# Substitutions in a minibinder against glutathione peroxidase

The target is a glutathione peroxidase from Bacillales. Its binding site consists mostly of loops, with helices at the edges, and mixes aromatic, amide and lysine side chains.

Target sequence: MTTVYDFTVEKADGDKYSMDNYRGKPLVIVNTASKCGFTSQFKELQELYDEYKGKGLVILGFPSDNFNNQEFAEMGQTMAFCELNYGVTFPMFSKVNVKGNAIEPLFSYLTSQKKGMITEGIKWNFTKFVIDRDGNIVERFAPQTAPIKMKKVIECIVQ

Starting 64-residue binder: SEYLIHQLYEILSSAVEGNPDLSNAERIRMLEDYKEKYRNDPGLTKKETQDLVDIIDEFIEEYR

All structures and effects on binding described here are computed estimates, untested by experiment.

The binder initially meets the target through helix 1 (I5, H6, Y9, E10, S13, E17) and helix 3 (D51, I55, E58, F59, E62). Each step alters the baseline, the best binder so far, and is compared with it.

## Step 1: E58M+F59Y

Q: Would E58M+F59Y be expected to mature affinity?

A: No, it erodes predicted affinity. Binder E58 hydrogen-bonds to target Q144, while binder F59 rests against target F38 and Q144. Methionine cannot replace that bond, and tyrosine adds a hydroxyl, but the variant has no reliable pose and either substitution could be responsible.

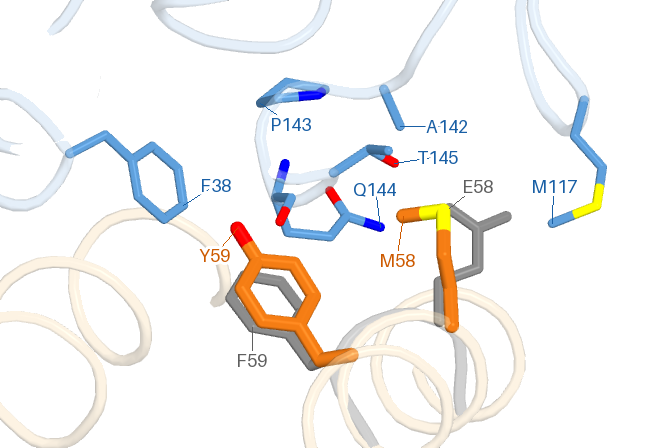
E58M+F59Y overlaid on the baseline pose, with old side chains gray, new ones orange and target residues, including F38, M117 and Q144, blue. Each close-up shows one of several predicted models, with close polar atoms joined by dashes; only those that persist from model to model count as bonds in the text.

## Step 2: H6W

Q: Does H6W help or hurt?

A: It hurts predicted binding. Binder H6 lies among target F67, K99 and K123. Tryptophan may be too bulky for this space, though its placement is uncertain.

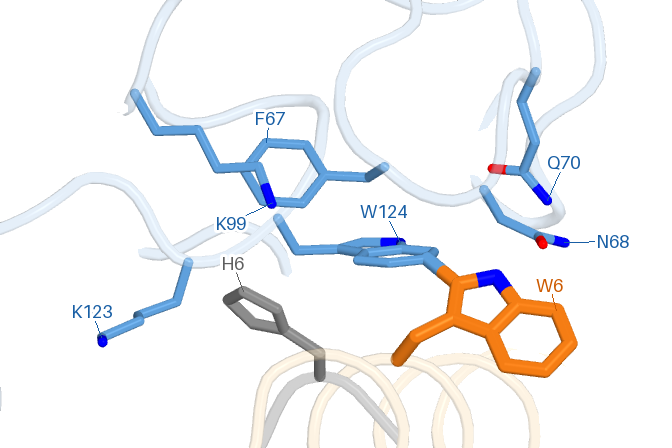
H6W near target F67, K99 and K123.

## Step 3: E17Y+D54A

Q: Does E17Y+D54A make a better or a worse binder?

A: A far better binder, by prediction, and the new baseline. Binder Y17 keeps glutamate's contact with target F38 and adds packing and a hydrogen bond with target Q41. Binder position 54, on helix 3, only grazes the target before and after. Elsewhere, binder H6 gains contact with target W124, and binder E62 a hydrogen bond to target T145. Tyrosine plausibly suits its aromatic and amide neighbors, but this step does not separate the two substitutions.

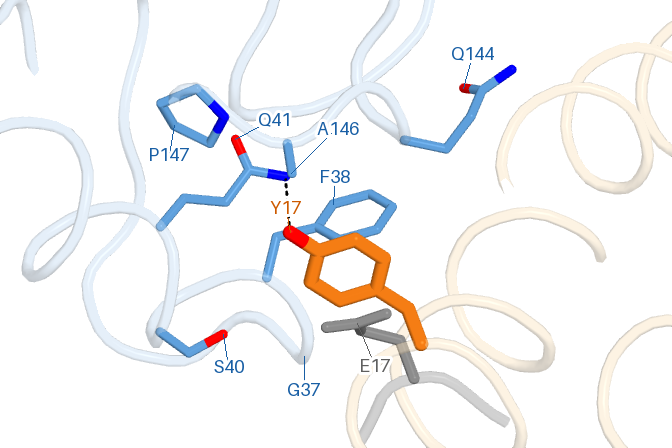
E17Y near target F38, Q41 and A146.

## Step 4: E10L

Q: What is the binding consequence of E10L?

A: Greatly reduced binding is predicted. Binder E10 hydrogen-bonds to target N68 and lies against target W124. Leucine cannot make that bond, which may explain why the variant finds no dependable pose.

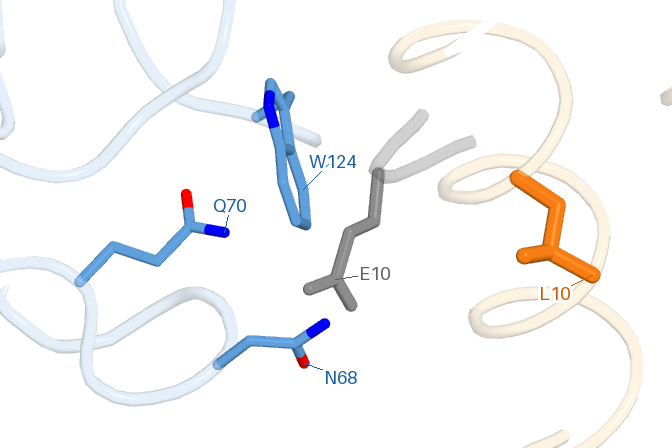
E10L overlaid on the baseline pose, near target N68, Q70 and W124.

## Step 5: Y9I+S13L

Q: Would Y9I+S13L count as affinity-maturing?

A: No, predicted affinity falls sharply. Binder Y9 nestles among target F38, K123, W124 and P143 and hydrogen-bonds to target Q144. Binder S13 sits against target G37 and F38. Isoleucine may leave a gap and leucine may crowd the loop, but the variant cannot be placed well enough to tell.

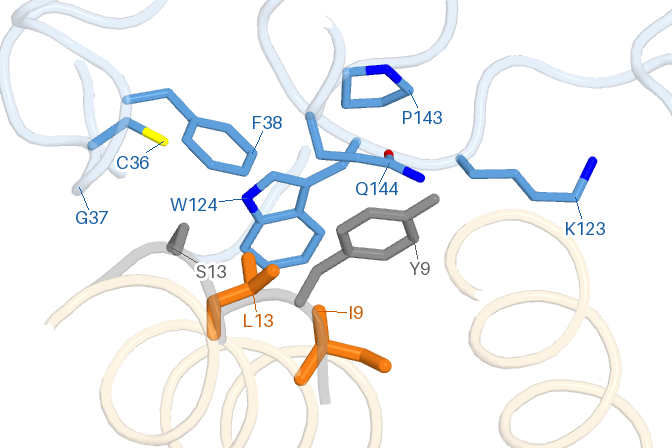
Y9I+S13L near target G37, F38, W124 and Q144.

## Step 6: Y17H+E58Y

Q: Does Y17H+E58Y help or hurt?

A: It hurts modeled binding badly. Binder Y17 and E58 hydrogen-bond to target Q41 and Q144, respectively. Histidine has a shorter reach, and tyrosine replaces a carboxylate with a bulky ring. Either bond could suffer, although the resulting geometry is unresolved.

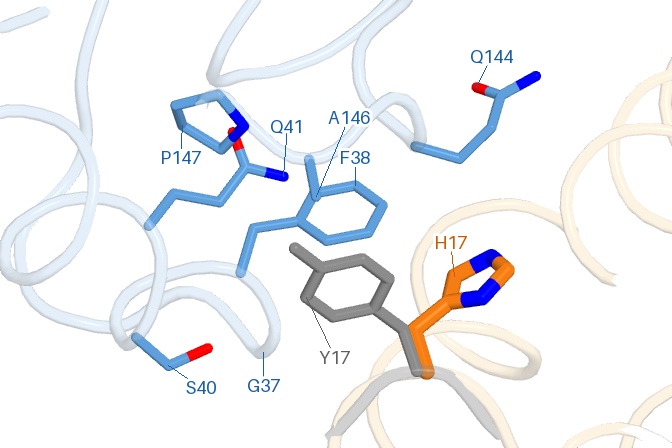
Y17H overlaid on the baseline pose, near target F38 and Q41.

## Step 7: E58V

Q: Is the binder better or worse with E58V?

A: Far worse in the prediction, with no trustworthy pose. Valine cannot reproduce the hydrogen bond from binder E58 to target Q144, and its branching suits helices poorly. Both could contribute.

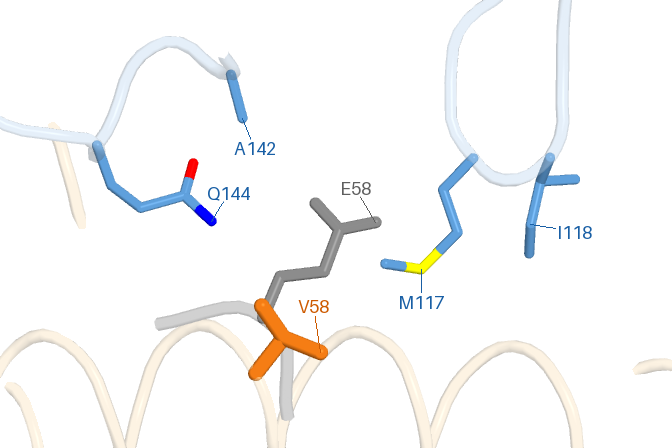
E58V near target M117, I118 and Q144.

## Step 8: I55L

Q: How does I55L affect binding?

A: It enhances predicted binding and joins the baseline. Binder I55 contacts target I118, whereas L55 only brushes target Q144. Binder Y17 gains contact with target A146, and binder H6 loses target K99. These contacts do not clearly explain the gain; leucine's stronger preference for helices may play a part.

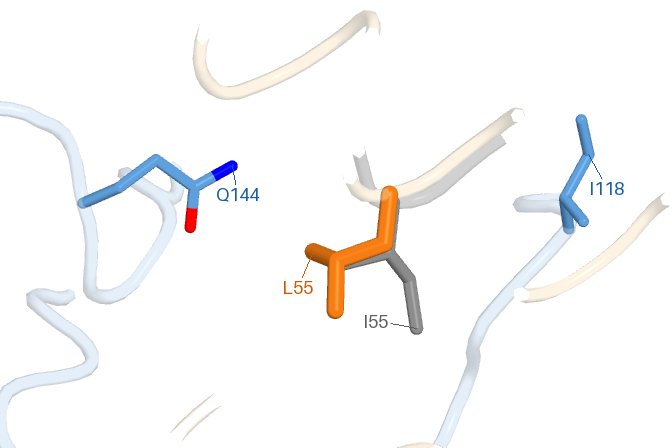
I55L near target I118 and Q144.

## Step 9: E62H

Q: Would E62H be an affinity-maturing change?

A: No, it erodes computed affinity. At binder position 62, histidine keeps the contacts with target Q144 and T145 and the backbone hydrogen bond to target K149. It loses the hydrogen bond to T145 and the salt bridge with K149, suggesting that the carboxylate matters.

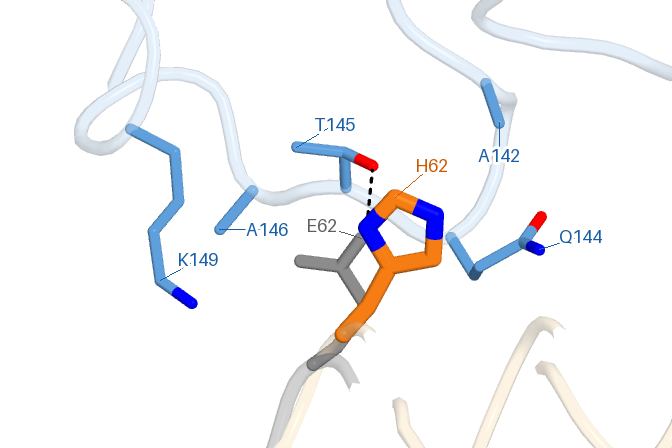
E62H near target Q144, T145 and K149.

## Step 10: Y9F+Y17G

Q: Does Y9F+Y17G help or hurt?

A: It is predicted to hurt severely, and no clear pose emerges. Binder F9 lacks the hydroxyl for bonding to target Q144. Binder G17 has no side chain to reach target F38, Q41 or A146 and may loosen helix 1. The two effects cannot be separated.

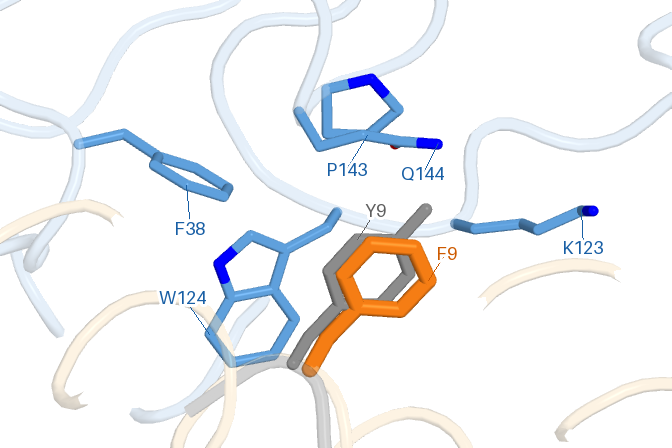
Y9F near target F38, W124 and Q144.

## Step 11: S14E

Q: Does S14E give a better or a worse binder?

A: A much worse one, as modeled. Binder S14, on helix 1, skims target G37; glutamate presses against it and hydrogen-bonds to its backbone, while binder Y17 loses target A146. The contacts hardly explain so large a drop, though partly burying a charge could cost more than the new bond returns.

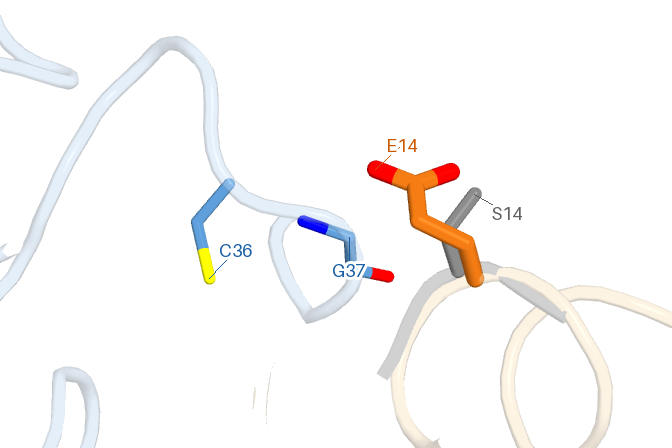
S14E near target C36 and G37.

## Step 12: Y17I

Q: What does Y17I do to binding?

A: It greatly reduces predicted binding. Binder I17 still touches target F38 but loses target Q41 and A146. New contacts from binder I5 and H6 to target lysines apparently do not compensate, suggesting that position 17 needs more than hydrophobicity.

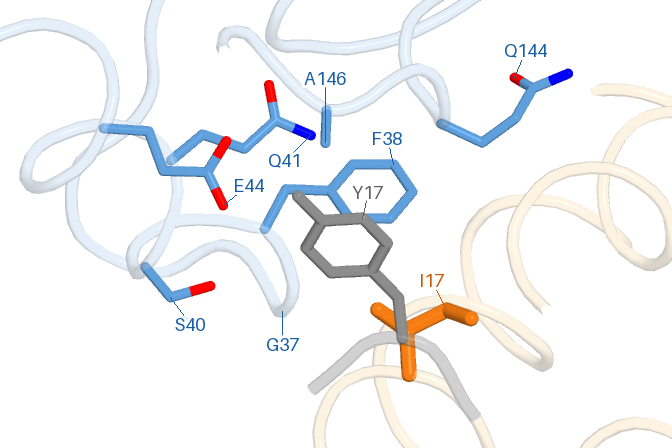
Y17I near target F38, Q41 and A146.

## Step 13: Y17K

Q: Would Y17K mature affinity?

A: No, expected affinity drops steeply. Binder K17 trades all of tyrosine's partners for target Q144, and the binder shifts. Binder E2 gains a salt bridge with target K99, but binder Y9 loses target F38, and binder E10 loses target N68 and W124. Tyrosine thus seems to help position helix 1.

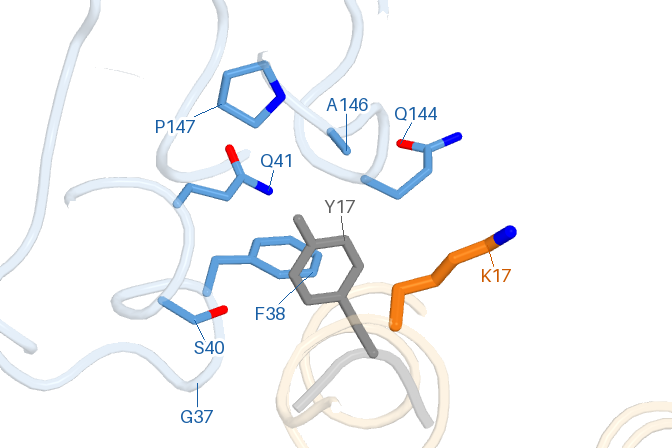
Y17K near target F38, Q41 and Q144.

## Step 14: F59Y

Q: Does F59Y alone help or hurt?

A: It hurts predicted binding greatly. Binder F59 lies against target F38 and Q144, where an added hydroxyl may lack room or a bonding partner. Without a credible pose, that explanation stays tentative.

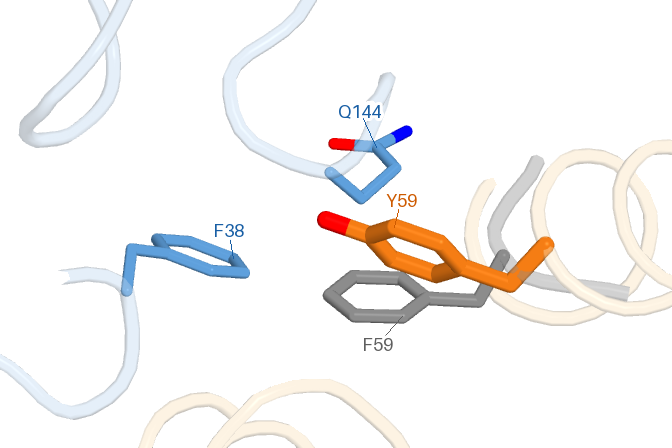
F59Y overlaid on the baseline pose, near target F38 and Q144.

## Step 15: S13Q+E62N

Q: Is S13Q+E62N a better or a worse binder?

A: A far worse binder is predicted, with uncertain placement. Binder Q13 may crowd target G37 and F38, while neutral binder N62 cannot form the salt bridge with target K149. Either could account for the loss.

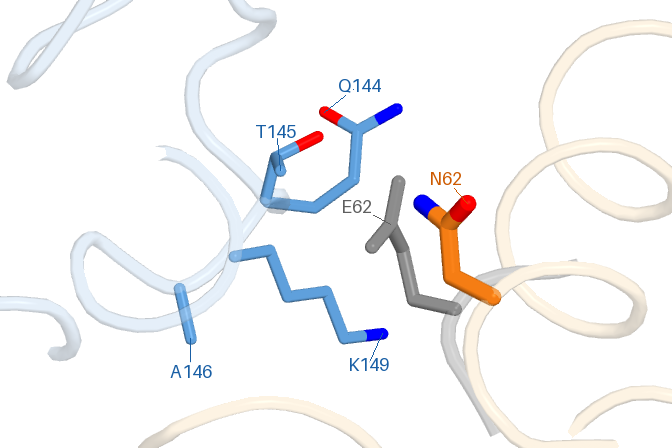
E62N overlaid on the baseline pose, near target T145 and K149.

## Step 16: A15S

Q: What is the binding consequence of A15S?

A: Enhanced binding is predicted, and this becomes the baseline. Neither alanine nor serine at this helix 1 position touches the target consistently, so contacts leave the gain unexplained.

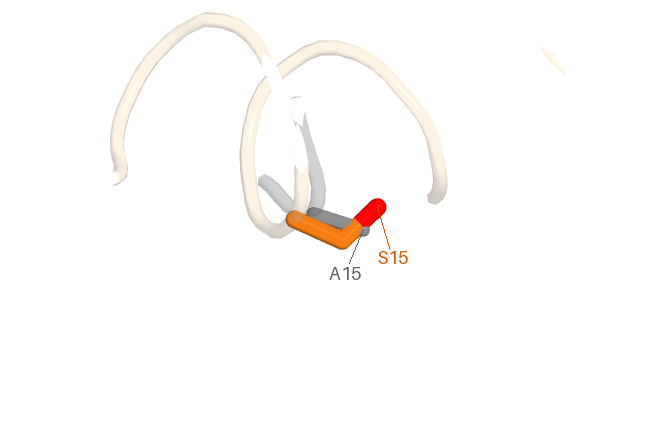
A15S, with no target residue close enough to draw.

## Step 17: Y17F

Q: Would Y17F be considered affinity-maturing?

A: No, it strongly erodes predicted affinity. Binder F17 keeps target F38 and reaches target Q144, but loses target A146 and the hydrogen bond to target Q41. Despite some new contacts elsewhere, binder E10 loses target W124 and binder F59 loses target F38. Since only a hydroxyl is removed, its bond to target Q41 probably helps seat the interface.

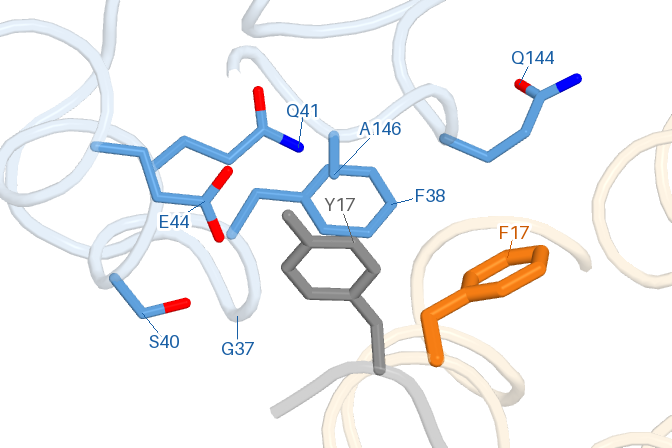
Y17F near target F38, Q41 and Q144.

## The overall best design

The best design carries A15S+E17Y+D54A+I55L and is predicted to bind far better than the start.

Its sequence: SEYLIHQLYEILSSSVYGNPDLSNAERIRMLEDYKEKYRNDPGLTKKETQDLVALIDEFIEEYR

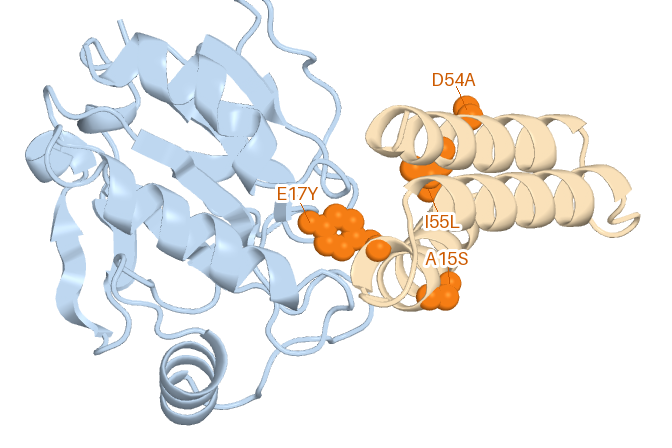
The final complex, with the target pale blue, the binder pale orange and side chains that differ from the start as orange spheres.

## What this target wants

On binder helix 1, the predictions favor tyrosine at 17, with a ring for target F38 and a hydroxyl for target Q41, and glutamate at 10 for target N68 and W124. Binder H6 covers target F67 and W124. Binder Y9 spans the central loops and small S13 fits against target G37, although both are varied only in paired substitutions.

On helix 3, they favor glutamate at 58 for target Q144, phenylalanine at 59 for target F38, and glutamate at 62 for target T145 and K149. Binder L55 and S15 are preferred despite little or no direct contact.

The predictions argue against isoleucine, lysine or phenylalanine at 17, replacing the glutamates at 10, 58 or 62, and introducing tryptophan at 6, glutamate at 14 or tyrosine at 59.